Biochemist: How does a minibinder hold on to a surface where aromatic rings, which favor burial, sit among charged and polar groups that need water or a partner? That is the problem posed by this site on a DUF3558 domain-containing protein from Streptomyces.

The target sequence is: MLTTVVLLALTAACSAGGGAGSGDGTSAPAPSKPPVPAGPGAEELVEDLRSGPGGEDLGEVRDNSSTCSNEAAGGDSHERDCRRLLVTDQVSVYEFPVDDVAVEWVNRYGEFHGEEWRRVDRFALVWNTPEQEAVPAERRDEITELVENRLGEG

The starting binder is: SPAIEVLEEIIEETKDPETRKILEEFLEILKDMEAKNDGSEETKKEFARRLREFGRKYGISKDPELPKIFARVAKLMDDDDLRDAIRAMLMQ

Computed backbone of the complex, before any changes:
Amino acid sequence: MLTTVVLLALTAACSAGGGAGSGDGTSAPAPSKPPVPAGPGAEELVEDLRSGPGGEDLGEVRDNSSTCSNEAAGGDSHERDCRRLLVTDQVSVYEFPVDDVAVEWVNRYGEFHGEEWRRVDRFALVWNTPEQEAVPAERRDEITELVENRLGEG
Amino acid sequence: SPAIEVLEEIIEETKDPETRKILEEFLEILKDMEAKNDGSEETKKEFARRLREFGRKYGISKDPELPKIFARVAKLMDDDDLRDAIRAMLMQ
Repeated sequence: MLTTVVLLALTAACSAGGGAGSGDGTSAPAPSKPPVPAGPGAEELVEDLRSGPGGEDLGEVRDNSSTCSNEAAGGDSHERDCRRLLVTDQVSVYEFPVDDVAVEWVNRYGEFHGEEWRRVDRFALVWNTPEQEAVPAERRDEITELVENRLGEG
Repeated sequence: SPAIEVLEEIIEETKDPETRKILEEFLEILKDMEAKNDGSEETKKEFARRLREFGRKYGISKDPELPKIFARVAKLMDDDDLRDAIRAMLMQ
């Protein structure tokens, strides 16, 4: 067995709701270690989609990270696992630790059963639930562009 | 369930004893998951963990043919969370 490890370290405090300044004082003071660089995670991308065109159609956002991430499920970390999986009525957003892992997942699943997987950097946009299969190509393109634009802002 | 029915048929047609053993263990996992699935997050986490351990145990992601079988089974699963967990298993 080749070793594969996925980190499920959520360092997106600045992109999660907790980054809005309501953090509780149980946290240690700022550590002497450098802070983890901020960047958009799956939660931030979904929030951008919700605030953009057609965002009301996303419905309830479900965090299914435990179904695709070994660490989120309480197991050992695995570097080739997904980091986050957020499911909406319009699209699922997979987040991976690096873009190479995203490429590997998209290539694997793009060969099976005609499900649509689109990679954008270290993320994958996926249409494979009954609600998502009904999403027309034009809307899928719109979602993809919104994510691409957000990630292009850095 | 359609996923279990298809898997049972595949097992009956499988001649290689080692492959058959792997598929039979997977069938046991699926039956147990369907029988115990209560929709709770804790149950889904346990099934996801169990599937990932199974995938690592047998090196599923590196086999030339097994991932195709498991992907077919995953497509037939009614529950989106279980389907996604099987797919993630294929990357282990």

Structural biologist: Every structure and binding effect discussed here is computed, and none is measured. Each trial changes the parent, meaning the best binder so far.

Biochemist: Take A88E, in binder helix 5. The alanine rests against target C68, and its backbone hydrogen-bonds to target Y109.

Structural biologist: It is predicted to be deleterious. No reliable bound arrangement emerges, perhaps because glutamate is too large for this spot.

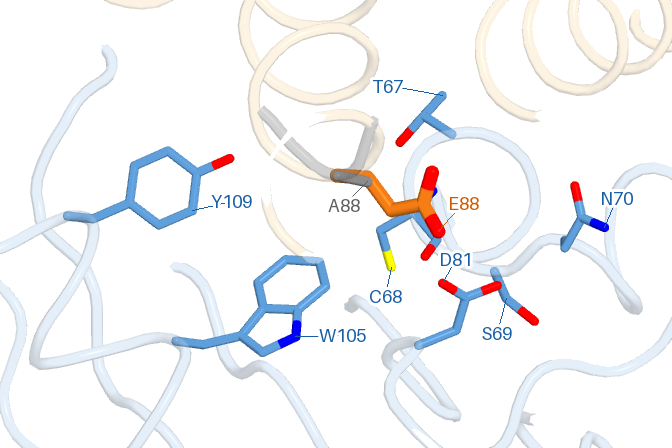
Binder change A88E near target C68, W105 and Y109, with the old side chain gray, the new one orange and target residues blue. The close-ups each come from a single predicted structure, whose polar contacts are dashed; some don't hold up in repeat predictions, and the text doesn't count them.

Biochemist: In the same helix, D84 lies against target L85. What does D84H do?

Structural biologist: Predicted affinity decreases, and the binder's placement becomes uncertain. A ring may fit poorly where the compact aspartate sits.

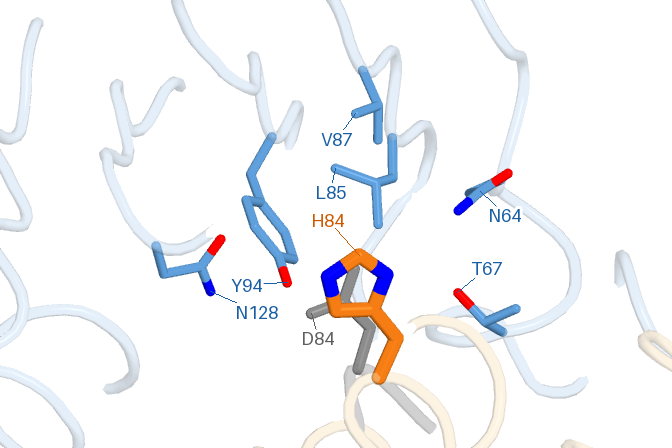
D84H beside target N64, L85 and N128.

Biochemist: And K75G, in helix 4? The lysine forms a salt bridge with target E115.

Structural biologist: That is a predicted loss, without a dependable model of the complex. Glycine cannot pair with an acid, and its flexibility may also weaken the helix.

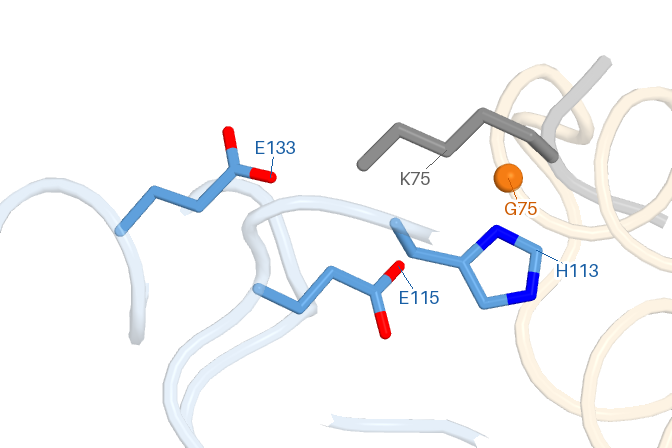
K75G near target H113, E115 and E133.

Biochemist: Binder R49, in helix 3, only grazes target A73. How does R49S fare?

Structural biologist: It is predicted to be deleterious, leaving the binding geometry unresolved. So faint a contact does not readily explain that.

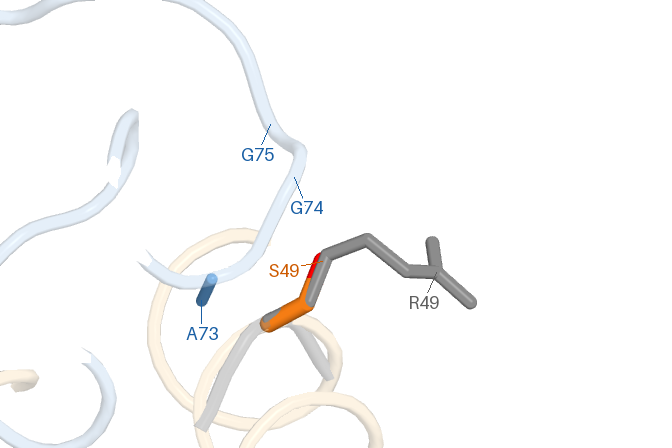
R49S with target A73, G74 and G75.

Biochemist: Also in helix 3, E41 hydrogen-bonds to target S66. What about E41N?

Structural biologist: Predicted affinity falls, and no new contacts can be assigned with confidence. Asparagine can hydrogen-bond too, but may lack the necessary reach or charge.

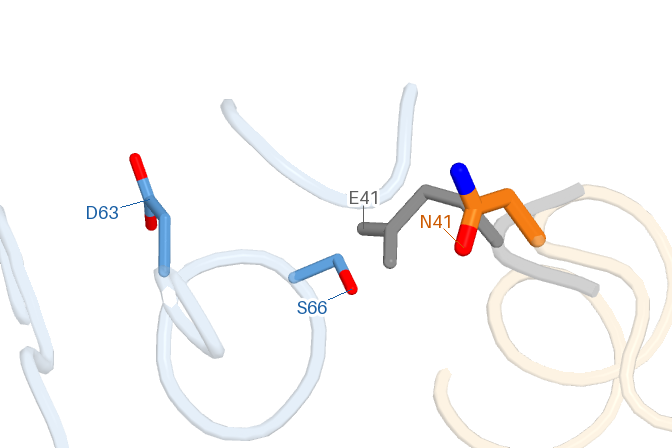
E41N beside target D63 and S66.

Biochemist: R87E reverses a charge in helix 5. The arginine pairs with target E115 and meets target Y109 through both packing and a backbone hydrogen bond.

Structural biologist: The change is predicted to be beneficial, so it joins the parent. E87 keeps the packing against Y109, though neither the salt bridge nor the hydrogen bond. Target F112 now touches binder L90 instead of binder K68. That more hydrophobic pairing may help, but the contacts do not fully explain the gain.

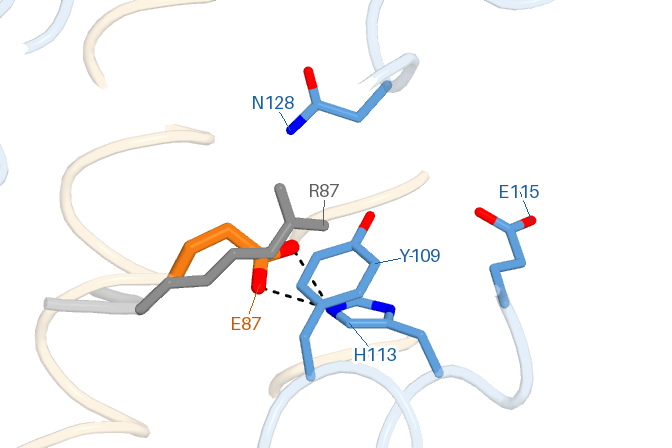
R87E among target Y109, H113, E115 and N128.

Biochemist: In this parent, binder K75 only skims target E115 and E133. What happens with K75Y?

Structural biologist: Predicted affinity decreases sharply, and the binder has no convincing placement. Since glycine also loses, a positive charge near these acids probably matters even without close contact.

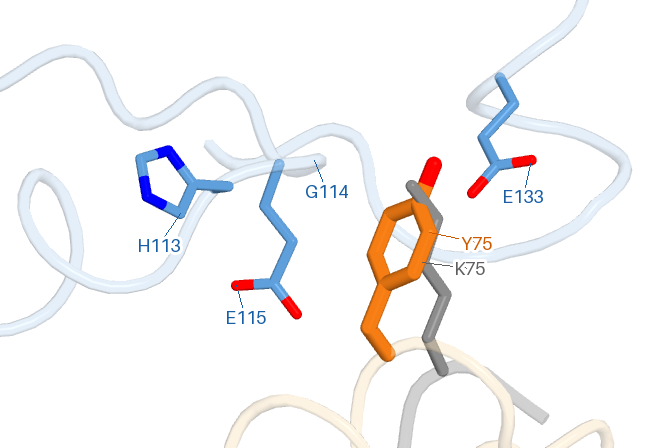
K75Y near target H113, E115 and E133.

Biochemist: Binder K45, in helix 3, leans on target S66 and A73. How about K45L?

Structural biologist: A large predicted loss follows, with no trustworthy complex. Branched leucine may be unable to mimic lysine's long, flexible chain and charged tip.

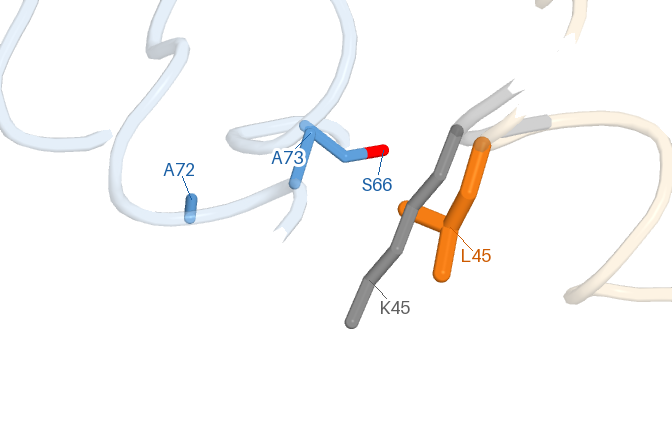
K45L beside target S66, A72 and A73.

Biochemist: The binder ends in a loop at Q92, which brushes target C68 and W105. What does Q92L give?

Structural biologist: Predicted affinity decreases. Leucine finds no lasting target contact, and binder R49 loses a hydrogen bond to the backbone of target A73. A polar residue may suit this chain end better.

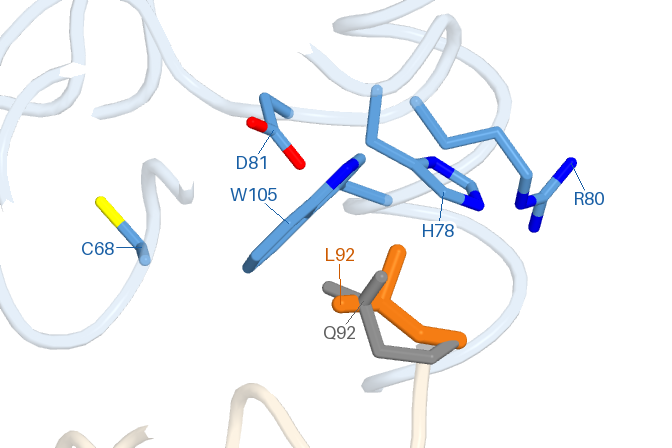
Q92L with target C68, H78, R80 and W105.

Biochemist: Binder D84 now hydrogen-bonds to target N64 and sits against target T67 and L85. What about D84Y?

Structural biologist: It is predicted to be strongly deleterious, and the docking is uncertain. As with histidine, a ring replaces a small acid, suggesting that size, charge or both matter here.

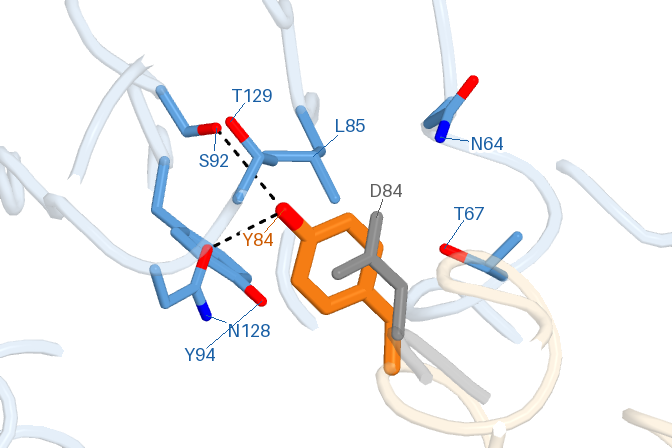
D84Y among target N64, T67, L85 and N128.

Biochemist: And R49E, where the parent's arginine hydrogen-bonds to the backbone of target A73?

Structural biologist: Predicted affinity drops steeply, with no clear binding mode. Glutamate cannot donate a hydrogen bond to a backbone carbonyl. Together with the serine result, this suggests a preference for a long, positive donor.

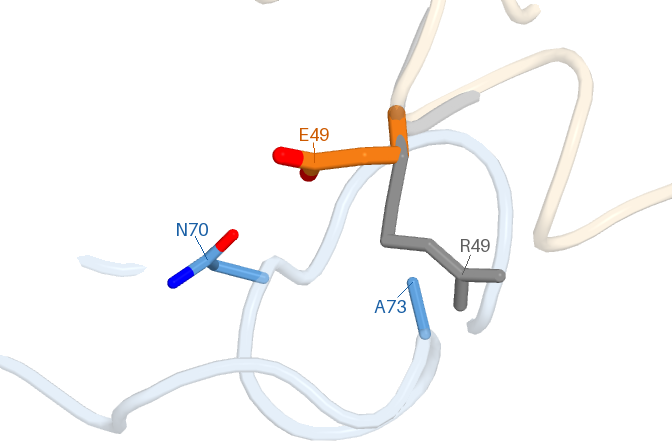
R49E near target N70 and A73.

Biochemist: Binder P67, in helix 4, touches the ring of target F112. How does P67A compare?

Structural biologist: It gives a predicted loss. Alanine still touches F112, but binder L90 parts from that ring, and binder K44 from target T67. Proline's rigidity may help position the surrounding helices.

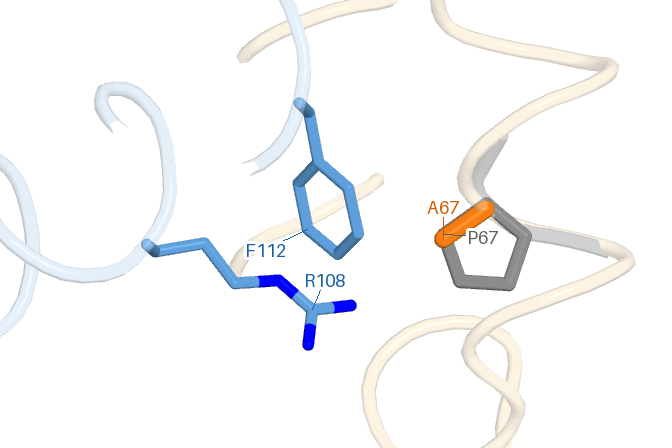
P67A beside target R108 and F112.

Biochemist: In helix 5, A85 makes glancing contact with target T67. What does A85K do?

Structural biologist: The predicted loss is large, and the binder cannot be placed reliably. There may be too little room for a long, charged side chain, however light alanine's contact.

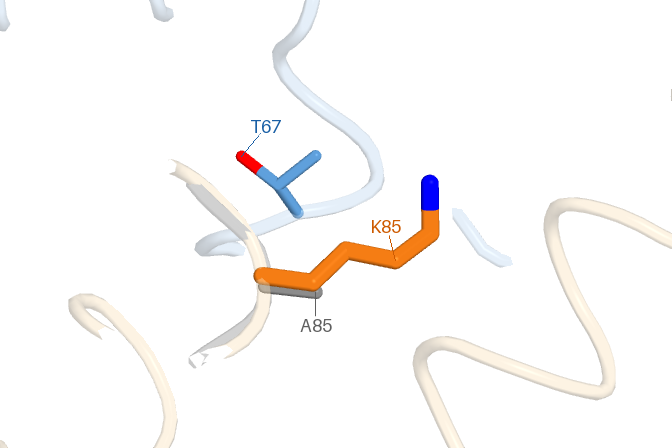
A85K next to target T67.

Biochemist: Further along that helix, M91 nestles against target W105, R108 and Y109. What about M91E?

Structural biologist: That is predicted to be highly deleterious, with no credible bound structure. Burying a carboxylate against aromatic rings probably costs more than pairing with R108 could repay.

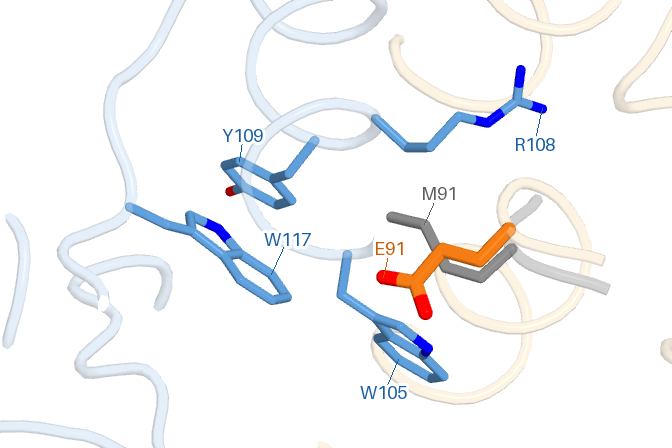
M91E among target W105, R108, Y109 and W117.

Biochemist: Back in helix 3, R52 lies against target N70. How does R52F fare?

Structural biologist: Predicted affinity increases greatly, and the parent now carries R52F as well as R87E. Phenylalanine contacts both C68 and N70 on the target. Binder R49 gains packing against target A73, binder R56 a hydrogen bond to target N70, and binder I60 a backbone hydrogen bond to target R108. Packing is lost between binder D84 and target T67, and between binder M91 and target Y109. The flat, nonpolar ring may cover this patch better and let its neighbors settle.

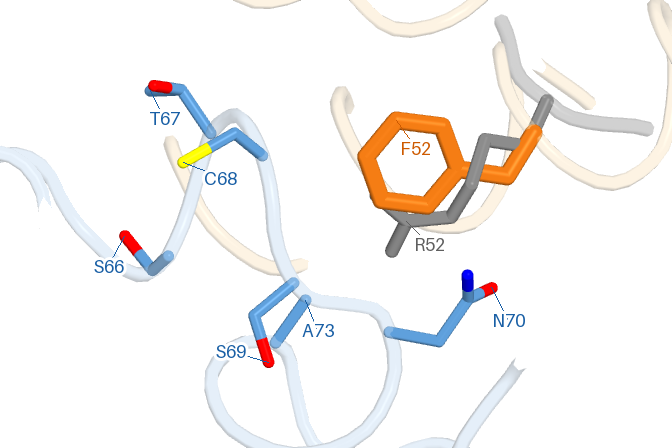
R52F beside target C68, S69, N70 and A73.

Biochemist: Binder A88 now touches target C68 and W105, keeping its backbone hydrogen bond to target Y109. What happens with A88I?

Structural biologist: There is a large predicted loss, and no well-defined complex. Both charged glutamate and nonpolar isoleucine lose here, which points to limited space.

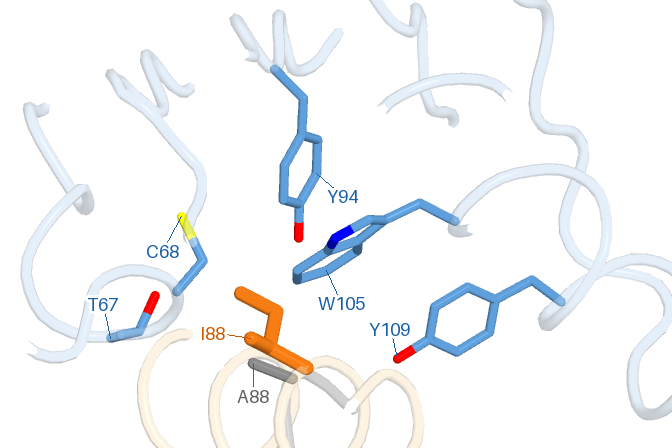
A88I among target C68, Y94, W105 and Y109.

Biochemist: Which design comes out best overall?

Structural biologist: The one with R87E and R52F, which has a confidently modelled interface and a large predicted gain over the start.

Its sequence is: SPAIEVLEEIIEETKDPETRKILEEFLEILKDMEAKNDGSEETKKEFARRLFEFGRKYGISKDPELPKIFARVAKLMDDDDLRDAIEAMLMQ

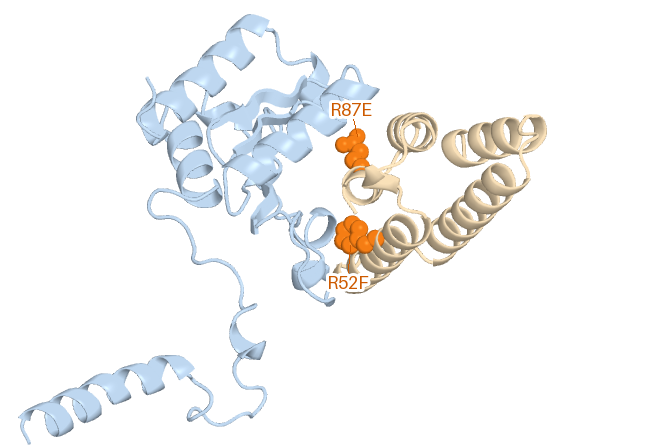
The final complex, with the target pale blue, the binder pale orange and the side chains changed by R52F and R87E as orange spheres.

Biochemist: So what does this target want from a binder?

Structural biologist: The predictions favor close nonpolar packing surrounded by polar contacts, mainly from helices 3 and 5. The packing calls for an aromatic F52 on target C68 and N70, a small A88 against target C68 and W105, and a flexible, hydrophobic M91 by target W105 and R108. Helix 4 adds a rigid P67 at target F112.

Among the polar contacts, they favor acidic E41 at target S66, compact D84 at target N64 and N128, long, basic K45 and R49 by target A73, and positive K75 near target E133. At binder position 87, glutamate is preferred to arginine despite the like charge of target E115; in the final model it contacts target Y109 and hydrogen-bonds to target N128.

The predictions argue against added bulk at binder positions 84, 85 and 88, an acid at 49 or 91, leucine at 92, and removing the positive charge at 45, 49 or 75, even where the existing contact looks slight.